# A nanobody on a GIY-YIG protein: reading the interface side chain by side chain

## The surface under the binder

Let's begin with the target, a GIY-YIG nuclease family protein from Hyphomicrobiales. The binder covers a largely helical surface with a greasy middle, made mostly of leucines. Around it sit basic side chains, lysines and an arginine, some of them on neighbouring loops. So this patch offers two things at once: oil in the centre and positive charge at the rim.

Target sequence: MFLDHDQFKPAAEMRLGRDKSSIRVTVTDPKVCELCEAVYVWITADGKPVRIGTCGASAGKRLLSYPGYINRSLAGHGGATPKWEALKWLGLLTAHGMLTAVVHQPEPALTAAGLIRPCLDIERRLIRQHRPLLNRSRQ

The binder is a nanobody, a single antibody domain that reaches its target mainly through three loops, CDR1, CDR2 and CDR3. Residues are numbered straight along each chain.

Starting binder sequence: QVQLQESGGGLVQPGGSLRLSCAASGDISRIAFMGWYRQSPGKQRELVATIFRNGKTDHVYSVKGRFTISRENAKNAWYLQMNSLKPEDTGVYYCHALLRTADESWGQGTQVTVSS

A model of the two together, with the target as the first chain:
Amino acid sequence: MFLDHDQFKPAAEMRLGRDKSSIRVTVTDPKVCELCEAVYVWITADGKPVRIGTCGASAGKRLLSYPGYINRSLAGHGGATPKWEALKWLGLLTAHGMLTAVVHQPEPALTAAGLIRPCLDIERRLIRQHRPLLNRSRQ
Amino acid sequence: QVQLQESGGGLVQPGGSLRLSCAASGDISRIAFMGWYRQSPGKQRELVATIFRNGKTDHVYSVKGRFTISRENAKNAWYLQMNSLKPEDTGVYYCHALLRTADESWGQGTQVTVSS
């Protein structure tokens, strides 16, 4: 068991584009995509985390941003996603057919800075625990 | 588990050619794609070329037209044909596999030196 399935809800899917040289993301649960201040994880069909991140205003907005950065990089343009990472996204999708985004919105905790959902702490701990392929800072 | 072993590195003059080989063993059916990376002294490892299971290839701009990645399925081997070599191509070349499990495997590296 890689993730606690009771805590994470499916929100979106990533698949190859029709040209098999690009990727696309579709929403599978609009209510989960409306969640703010949440942790998201891209997983394989058998539940292995391959990318962990956080969202602020909208999980859907964050998840739907992935095709833009990846496809720009696959097309040879510059940007936040390096070519070696974009190729790993493409390679996983070629092998699996799809990846699923699952989302967890943590309960707020009272801190010295007020009520805070501890998304960054959760993200950091999950990245340390799982060492996802696509969270590594080097090729 | 997949194990990778590179060979074919060496010393060559500018303008020359080398062919690197990568032999794979173990659970080879799990390989989603293969790639070649290189690392110059004091620099980060960088991608050179990738070949996907369906045969599609991709080369970084700096080597496009000079390097060609290929595979020989019967031998479970991958190759990097390097032509028109330049001094900036000097480095340790690593074979890389991305597995369907989202795990990676790396070879030990083979030295390529391009010098007069």
């Amino acid at each position: 068991m890689f993730l606690d399935h009771d805590q994470f809800k499916p929100a979106a899917e990533m698949r190859l584009g029709r040209d098999k040289s690009s990727i696309r993301v579709t929403v599978t649960d609009p209510k989960v995509c409306e969640l703010c201040e949440a942790v998201y994880v891209w997983i394989t069909a058998d539940g292995k985390p391959v990318r962990i991140g956080t969202c602020g205003a909208s999980a859907g907005k964050r998840l739907l941003s992935y095709p833009g950065y990846i496809n720009r990089s696959l097309a040879g343009h510059g940007g936040a996603t390096p070519k070696w990472e974009a190729l790993k996204w493409l390679g996983l999708l070629t092998a699996h057919g799809m990846l699923t985004a699952v989302v967890h919105q943590p309960e707020p905790a009272l801190t010295a800075a007020g009520l805070i959902r501890p998304c960054l702490d959760i993200e950091r701990r999950l990245i340390r625990q799982h060492r996802p392929l696509l969270n590594r800072s080097r090729q | 588990q997949v194990q990778l072993q590179e060979s074919g590195g060496g010393l060559v003059q500018p303008g020359g050619s080398l062919r690197l080989s990568c032999a794979a063993s173990g659970d080879i059916s799990r390989i989603a794609f293969m790639g070649w990376y290189r690392q110059s002294p004091g620099k980060q490892r960088e991608l050179v070329a990738t070949i996907f299971r369906n045969g599609k290839t991709d080369h970084v701009y700096s080597v496009k037209g000079r390097f060609t990645i290929s595979r020989e399925n019967a031998k479970n081997a991958w190759y990097l044909q390097m032509n028109s070599l330049k001094p900036e191509d000097t480095g340790v070349y690593y074979c890389h596999a991305l597995l369907r499990t989202a795990d990676e495997s790396w070879g030990q590296g083979t030295q390529v030196t391009v010098s007069s």

In the starting model, the binder's Phe33 in CDR1 and Phe52 in CDR2 lie against the target's Leu87 and Gly91. Leu98 in CDR3 sits among the target's Lys88, Leu92 and Leu133. Around them, the binder's acids meet the target's bases: Asp58 pairs with Lys83, Asp103 with Lys48, and Glu104 with both Lys88 and Arg136. Framework residues Tyr37 and Trp106 rest on Gln139.

Everything here, structures and binding effects alike, is a computed estimate that still needs an experiment to confirm it. Each design is compared with the template, meaning the best design so far.

## CDR2 over the helical face

The first design puts histidine in place of Phe52, in CDR2. Affinity for the target after this mutation is predicted to be reduced. In the template, Phe52 nestles against the target's Leu87, Leu90 and Gly91. Histidine keeps only light contact with Leu90 and Thr94. It is still a ring, but a smaller and more polar one, which probably suits a leucine-rich surface less well. The template stays as it was.

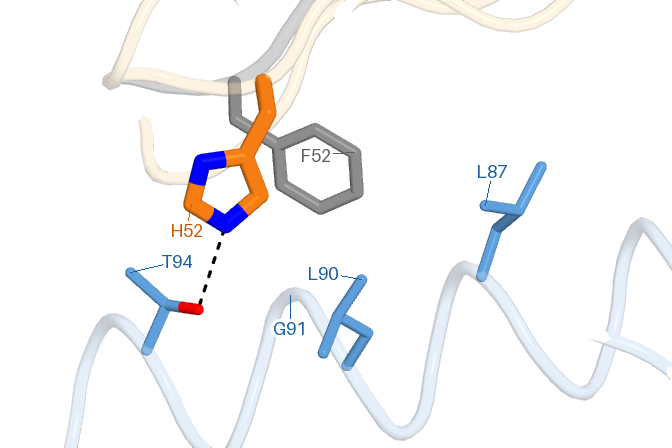
Close-up of histidine in place of the binder's Phe52, with the old side chain in gray, the new one in orange, and the target's Leu87, Leu90, Gly91 and Thr94 in blue. In every panel, a dashed line is a polar contact in that particular model; the text follows the consensus of the predictions, so the two can differ.

Next door in CDR2, the mutation is serine in place of Arg53. The predicted binding verdict is steady, about level with the template. Arg53 has no lasting contact with the target, and serine merely grazes the target's Thr94. With so little at stake on either side, a flat result is perhaps what we should expect. Arg53 stays in the template.

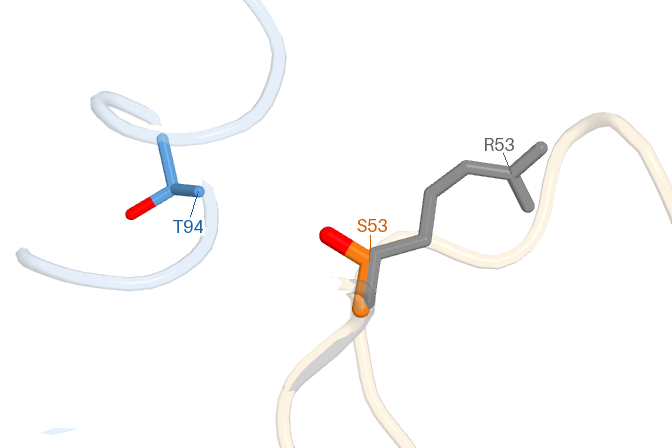
Close-up of serine in place of the binder's Arg53, with the target's Thr94.

Now two mutations together: tyrosine in place of Lys56 in CDR2, and methionine in place of Leu98 in CDR3. Computed against the template, the pair is strongly negative for binding. Lys56 had a hydrogen bond to the target's Ser21, and Leu98 sat among Lys88, Leu92 and Leu133. The model no longer places this binder reliably, so we can't read any replacement contacts. Nor can we say which mutation does the harm. Neither is kept.

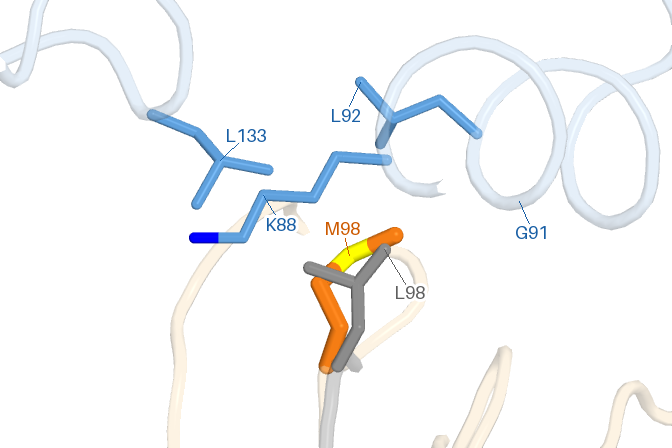
Close-up of methionine in place of the binder's Leu98, with the target's Lys88, Gly91, Leu92 and Leu133.

At the end of CDR2, isoleucine goes in place of Asp58. Checked in silico, it looks like a severe binder downgrade. Asp58 forms a salt bridge with the target's Lys83 and also rests on Leu87. Isoleucine could still offer grease, but it has no charge to answer the lysine, and that is the likely problem. The model gives no dependable placement for the new side chain. Asp58 remains.

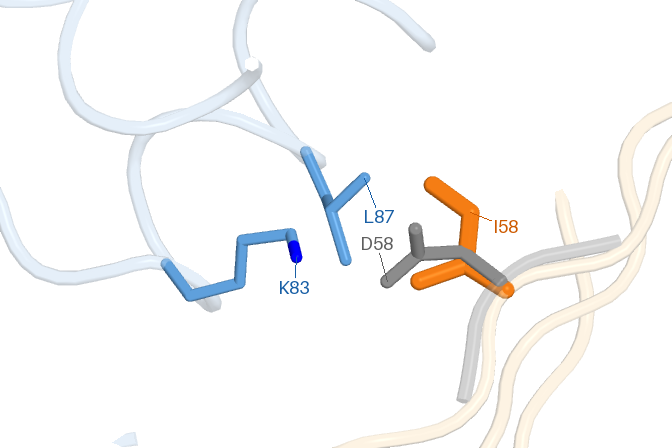
Close-up of isoleucine in place of the binder's Asp58, laid onto the earlier design's pose, with the target's Lys83 and Leu87.

## CDR3 alongside CDR2

The next design combines aspartate in place of Asn54, in CDR2, with alanine in place of Arg100, in CDR3. This binder should bind the target more avidly than the template, according to the prediction. Position 54 has no lasting target contact before or after. At position 100, the side chain's packing against the target's Ala95 disappears, while the backbone hydrogen bond to His96 survives. These contacts don't explain the gain, and the two mutations aren't separated. Both are carried forward, so the template now has Asp54 and Ala100.

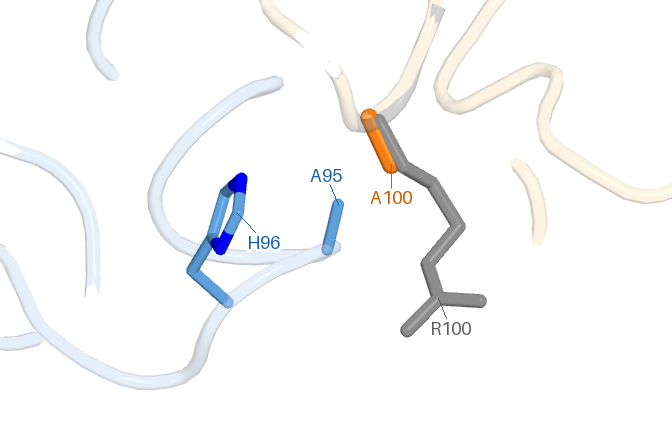
Close-up of alanine in place of the binder's Arg100, with the target's Ala95 and His96.

Staying in CDR3, we take lysine in place of Leu98 together with serine in place of Thr101. Predicted affinity after this pair is greatly reduced. In the template, Leu98 fills a spot among the target's Lys88, Gly91, Leu92 and Leu133, and the backbone of Thr101 hydrogen-bonds to Lys48. The new arrangement can't be modelled with confidence. A lysine near Lys88 and two leucines meets like charge and grease, a plausible reason for trouble, though this pair alone can't assign the blame. The template is unchanged.

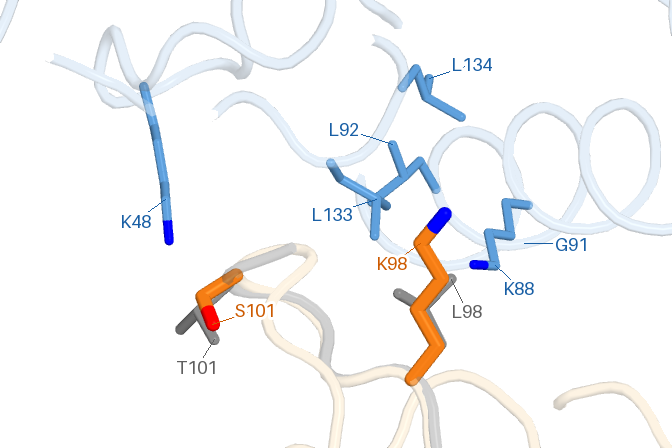
Close-up of lysine in place of Leu98 and serine in place of Thr101 on the binder, laid onto the earlier design's pose, with the target's Lys48, Lys88, Gly91, Leu92, Leu133 and Leu134.

Another pair: glutamate in place of Lys56, in CDR2, and serine in place of Ala102, in CDR3. The predicted binding verdict is much worse. Lys56 only brushed the target's Lys20, Ser21 and Leu90, while Ala102 sat against Leu133. Now Glu56 lies on Leu133 and forms a salt bridge with Arg136, and Ser102 sits against Ser21. The whole binder has taken up a different pose. The acid may be drawn to the arginine, but that new bond evidently doesn't rescue the predicted binding. Both mutations are dropped.

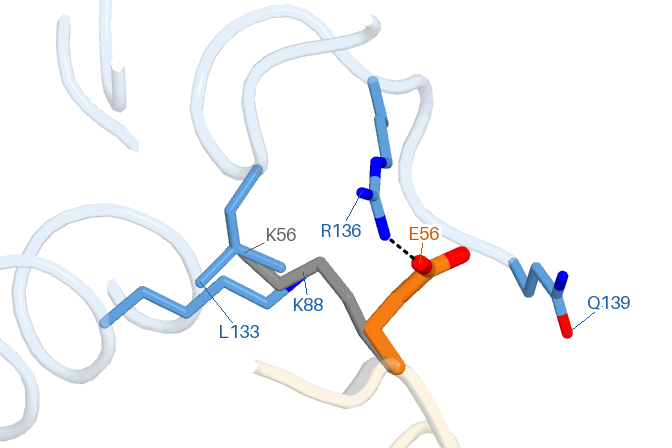
Close-up of glutamate in place of the binder's Lys56, with the old binder laid onto the new pose and the target's Lys88, Leu133, Arg136 and Gln139.

## The greasy centre and its edges

Back to position 52, with histidine in place of Phe52 once more, this time on the updated template. Computed against that template, it is negative for binding. Histidine keeps its packing on the target's Leu90 but loses Leu87 and Gly91. Elsewhere, the binder's Arg45 loses its backbone hydrogen bond to Gln139. As before, the more polar ring seems a poorer match for the leucines. Phe52 stays.

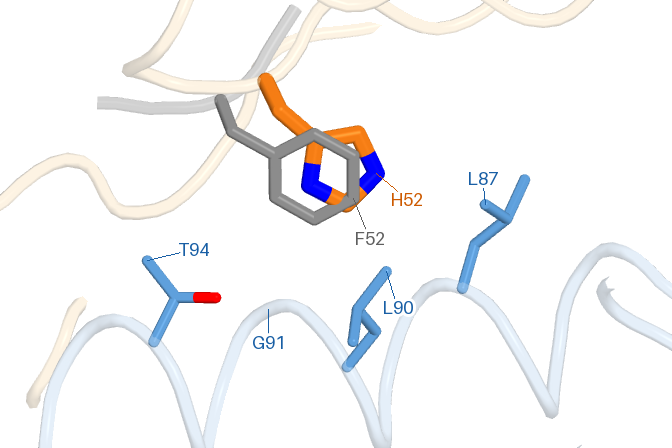
Close-up of histidine in place of the binder's Phe52 on the updated template, with the target's Leu87, Leu90, Gly91 and Thr94.

What about grease without the ring? This design has isoleucine in place of Phe52. Checked in silico, it looks like a binder downgrade. Isoleucine rests on the target's Leu90 and Thr94, but no longer on Leu87 or Gly91. The binder's Gln44 picks up a contact with Arg138. Isoleucine is nonpolar too, so the loss probably reflects its smaller size and missing aromatic face. The template keeps Phe52.

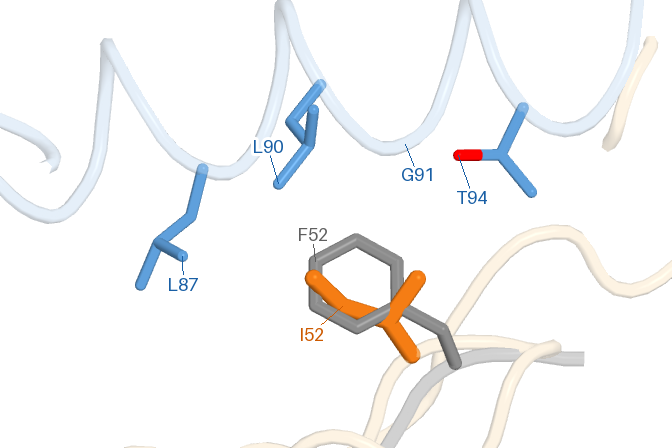
Close-up of isoleucine in place of the binder's Phe52, with the target's Leu87, Leu90, Gly91 and Thr94.

Here is lysine in place of Leu98 as a single mutation. The binder carrying it should bind the target far less avidly than the template, by prediction. The leucine's neighbours are the target's Lys88, Gly91, Leu92 and Leu133, and no trustworthy placement emerges for the lysine. Tested alone, this mutation is enough to cause a large predicted loss. Positive charge beside Lys88, in greasy surroundings, is the likely reason. Leu98 stays.

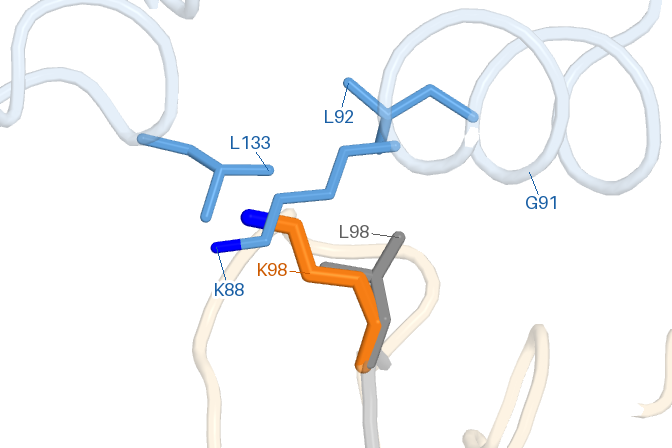
Close-up of lysine in place of the binder's Leu98, laid onto the earlier design's pose, with the target's Lys88, Gly91, Leu92 and Leu133.

Two CDR2 mutations come next: tyrosine in place of Phe52 and leucine in place of Lys56. Affinity for the target after both is predicted to be greatly reduced. Phe52 had its packing on Leu87, Leu90 and Gly91, and Lys56 its light touches on Lys20, Ser21 and Leu90. Neither new side chain is placed dependably. Tyrosine adds a polar hydroxyl and leucine removes a charge, but the pair doesn't tell us which matters. The template holds.

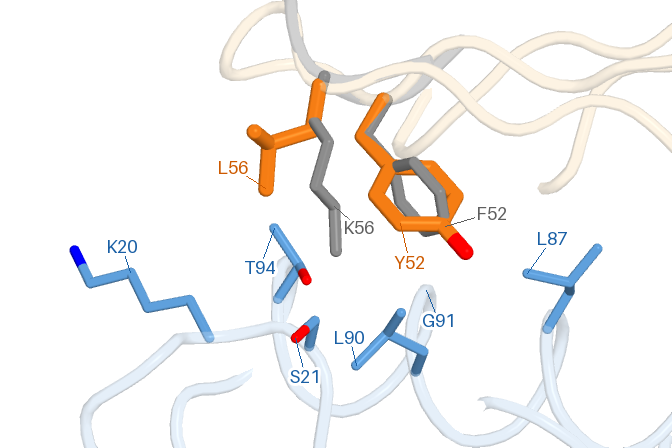
Close-up of tyrosine in place of Phe52 and leucine in place of Lys56 on the binder, with the target's Lys20, Ser21, Leu87, Leu90, Gly91 and Thr94.

In CDR3, tryptophan goes in place of Thr101. The predicted binding verdict is much worse. What Thr101 gives the template is a hydrogen bond from its backbone to the target's Lys48. The model finds no reliable position for the tryptophan. Its bulk may simply be hard to accommodate here. Thr101 stays for now.

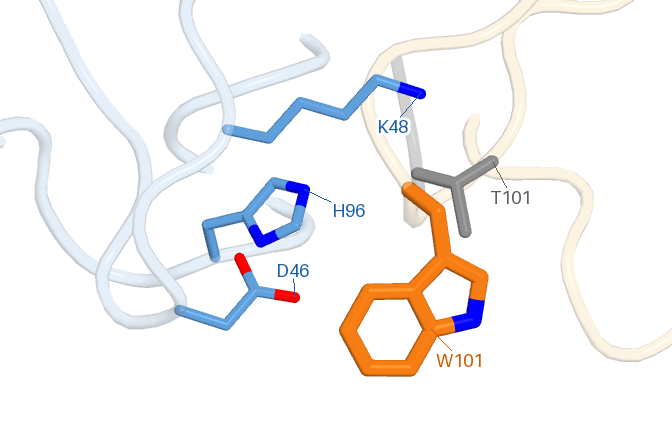
Close-up of tryptophan in place of the binder's Thr101, with the target's Asp46, Lys48 and His96.

## CDR3 beside the target's loops

This design joins serine in place of Arg53, in CDR2, with serine in place of Thr101, in CDR3. Computed against the template, the pair is positive for binding. Ser53 lightly meets the target's Thr94 and Ala95, and Ser101 keeps the backbone hydrogen bond to Lys48. Nearby, the binder's Leu47 moves from Trp84 to Leu87 and gives up its backbone hydrogen bond to Gln139, while Asp54 now rests on Thr94. These trades don't clearly account for the gain, and neither serine can claim it alone. Both are carried forward.

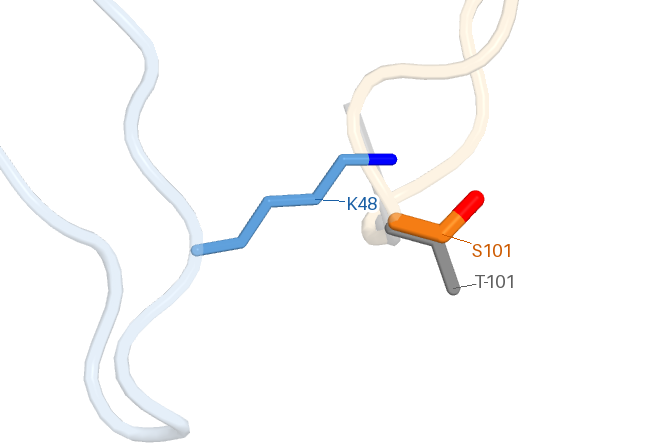
Close-up of serine in place of the binder's Thr101, with the target's Lys48.

At the far end of CDR3, methionine goes in place of Glu104. Checked in silico, it looks like a severe binder downgrade. Glu104 forms salt bridges with the target's Lys88 and Arg136 and also lies on Leu133. Methionine is greasy enough for the leucine but has no charge for the two bases, probably the costly part. Its own contacts can't be read with confidence. Glu104 remains.

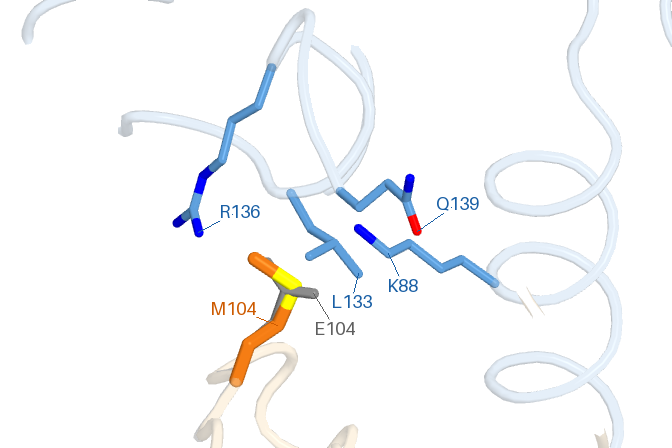
Close-up of methionine in place of the binder's Glu104, with the target's Lys88, Leu133, Arg136 and Gln139.

Now isoleucine in place of Ala102. This binder should bind the target less avidly than the template, by prediction. Alanine sits on the target's Leu133, whereas isoleucine turns to Lys48 and Val50. The binder's Arg30 gains a hydrogen bond to the backbone of Ala95, but Asp103 loses its salt bridge with Lys48. The larger side chain may be disturbing its acidic neighbour. Ala102 stays.

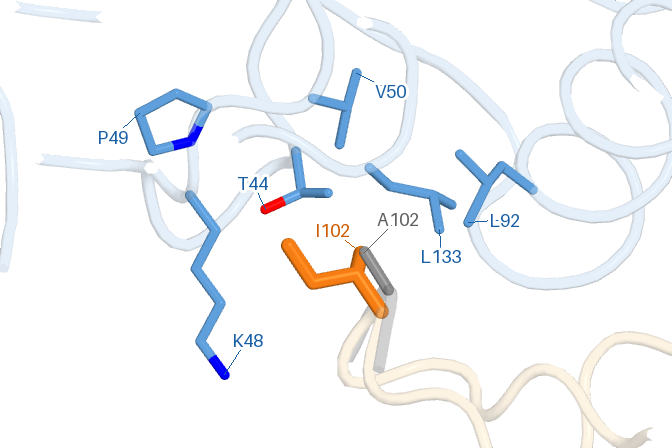
Close-up of isoleucine in place of the binder's Ala102, with the target's Thr44, Lys48, Pro49, Val50, Leu92 and Leu133.

## CDR1 and the neighbouring loops

In CDR1, the mutation is leucine in place of Phe33. Affinity for the target after this change is predicted to be greatly improved. Phe33 packs firmly against the target's Leu87, Lys88 and Gly91. Leucine meets the same three residues, only more lightly. The listed contacts get weaker, so they don't explain the gain. Leu33 is carried forward.

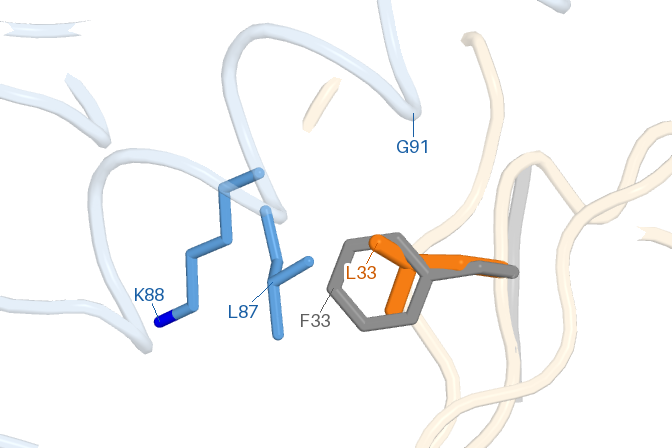
Close-up of leucine in place of the binder's Phe33, with the target's Leu87, Lys88 and Gly91.

The next pair is aspartate in place of Lys56, in CDR2, and asparagine in place of Ala100, in CDR3. The predicted binding verdict is much worse. In the template, Lys56 lies along the target's Lys20 and hydrogen-bonds to its backbone. Asp56 instead forms a salt bridge with Lys88 and sits on Leu133. Asn100 loses the backbone bond to His96 and just grazes Leu87, which Leu47 no longer touches. The pose shifts, perhaps because the reversed charge at position 56 seeks a different partner. Neither mutation is kept.

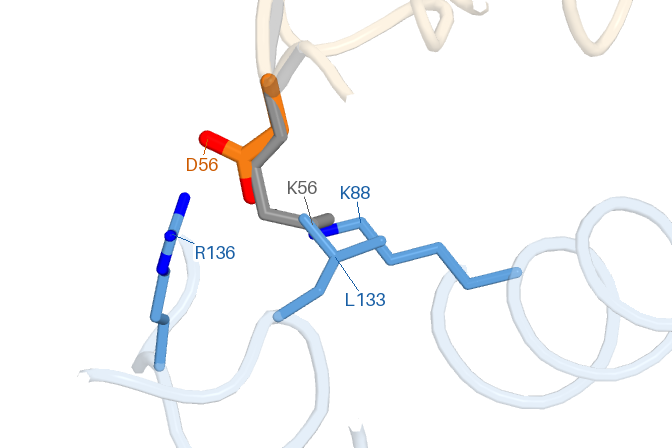
Close-up of aspartate in place of the binder's Lys56, with the old binder laid onto the new pose and the target's Lys88, Leu133 and Arg136.

This design has asparagine in place of Phe52 and methionine in place of Ala102. Computed against the template, it is about flat for binding. Asn52 has only a faint contact with the target's Thr94, but Met102 reaches Lys48, Val50, Leu92 and Leu133. The binder's Leu33 and Thr50 also pack on Leu87, and Leu33 on Lys88. Against that, Leu47 leaves Leu87, Lys56 loses its bond to Lys20, and Asp103 loses Lys48. Gained packing may offset the losses. The template is kept.

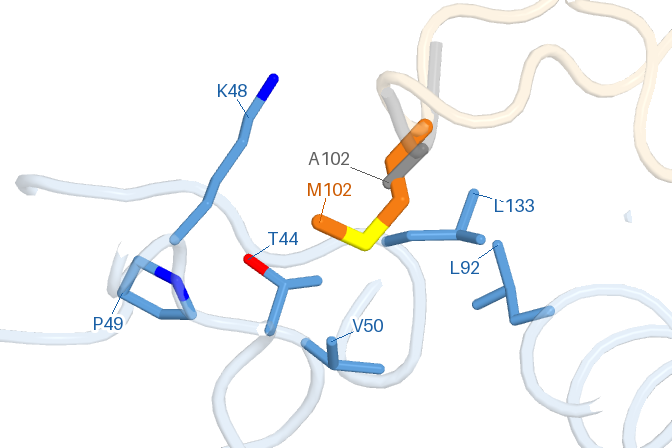
Close-up of methionine in place of the binder's Ala102, with the target's Thr44, Lys48, Pro49, Val50, Leu92 and Leu133.

The best design overall is therefore the template with Leu33, Ser53, Asp54, Ala100 and Ser101, predicted to bind far better than the starting binder.

Final binder sequence: QVQLQESGGGLVQPGGSLRLSCAASGDISRIALMGWYRQSPGKQRELVATIFSDGKTDHVYSVKGRFTISRENAKNAWYLQMNSLKPEDTGVYYCHALLASADESWGQGTQVTVSS

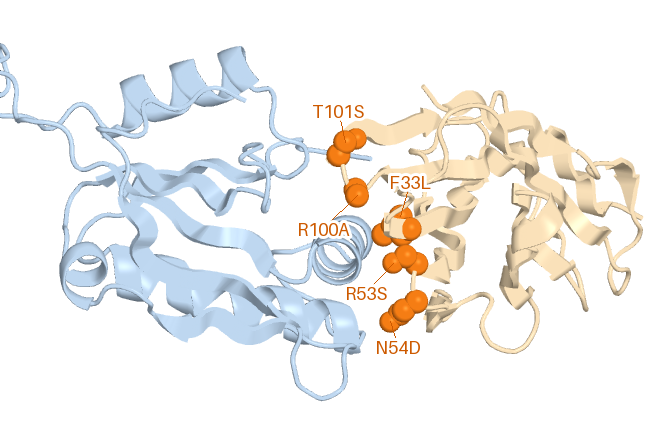
The whole final complex, with the target in pale blue, the binder in pale orange, and the side chains that differ from the start as orange spheres.

## What this target wants from a binder

For the greasy centre, the predictions favor phenylalanine at position 52, over Leu87, Leu90 and Gly91. Histidine and isoleucine both fall short there. Asparagine holds level only alongside Met102, and tyrosine was tried only in a failing pair. They also favor leucine at 98 and clearly disfavor lysine; methionine there remains unresolved. At 33, leucine is preferred to phenylalanine, so more contact isn't always better.

At the basic rim, they favor acids: Asp58 for Lys83, and Glu104 for Lys88 and Arg136. Greasy replacements at either position look costly. Asp103 facing Lys48 fits the same pattern, though it was never mutated. Lys56 is best left alone, with the caution that every change there came with a second mutation.

Along CDR3, the predictions favor small side chains. Alanine at 100 and serine at 101 each arrived in a winning pair, while tryptophan at 101 fares badly. At 102, alanine beats isoleucine, but methionine is tolerated in one pair. Ser53 looks neutral alone, and Asp54's own share is unknown.

So the advice is to keep grease over the leucines and acids facing the bases, and to avoid lysine in the centre or bulk at 101. All of it awaits a test at the bench.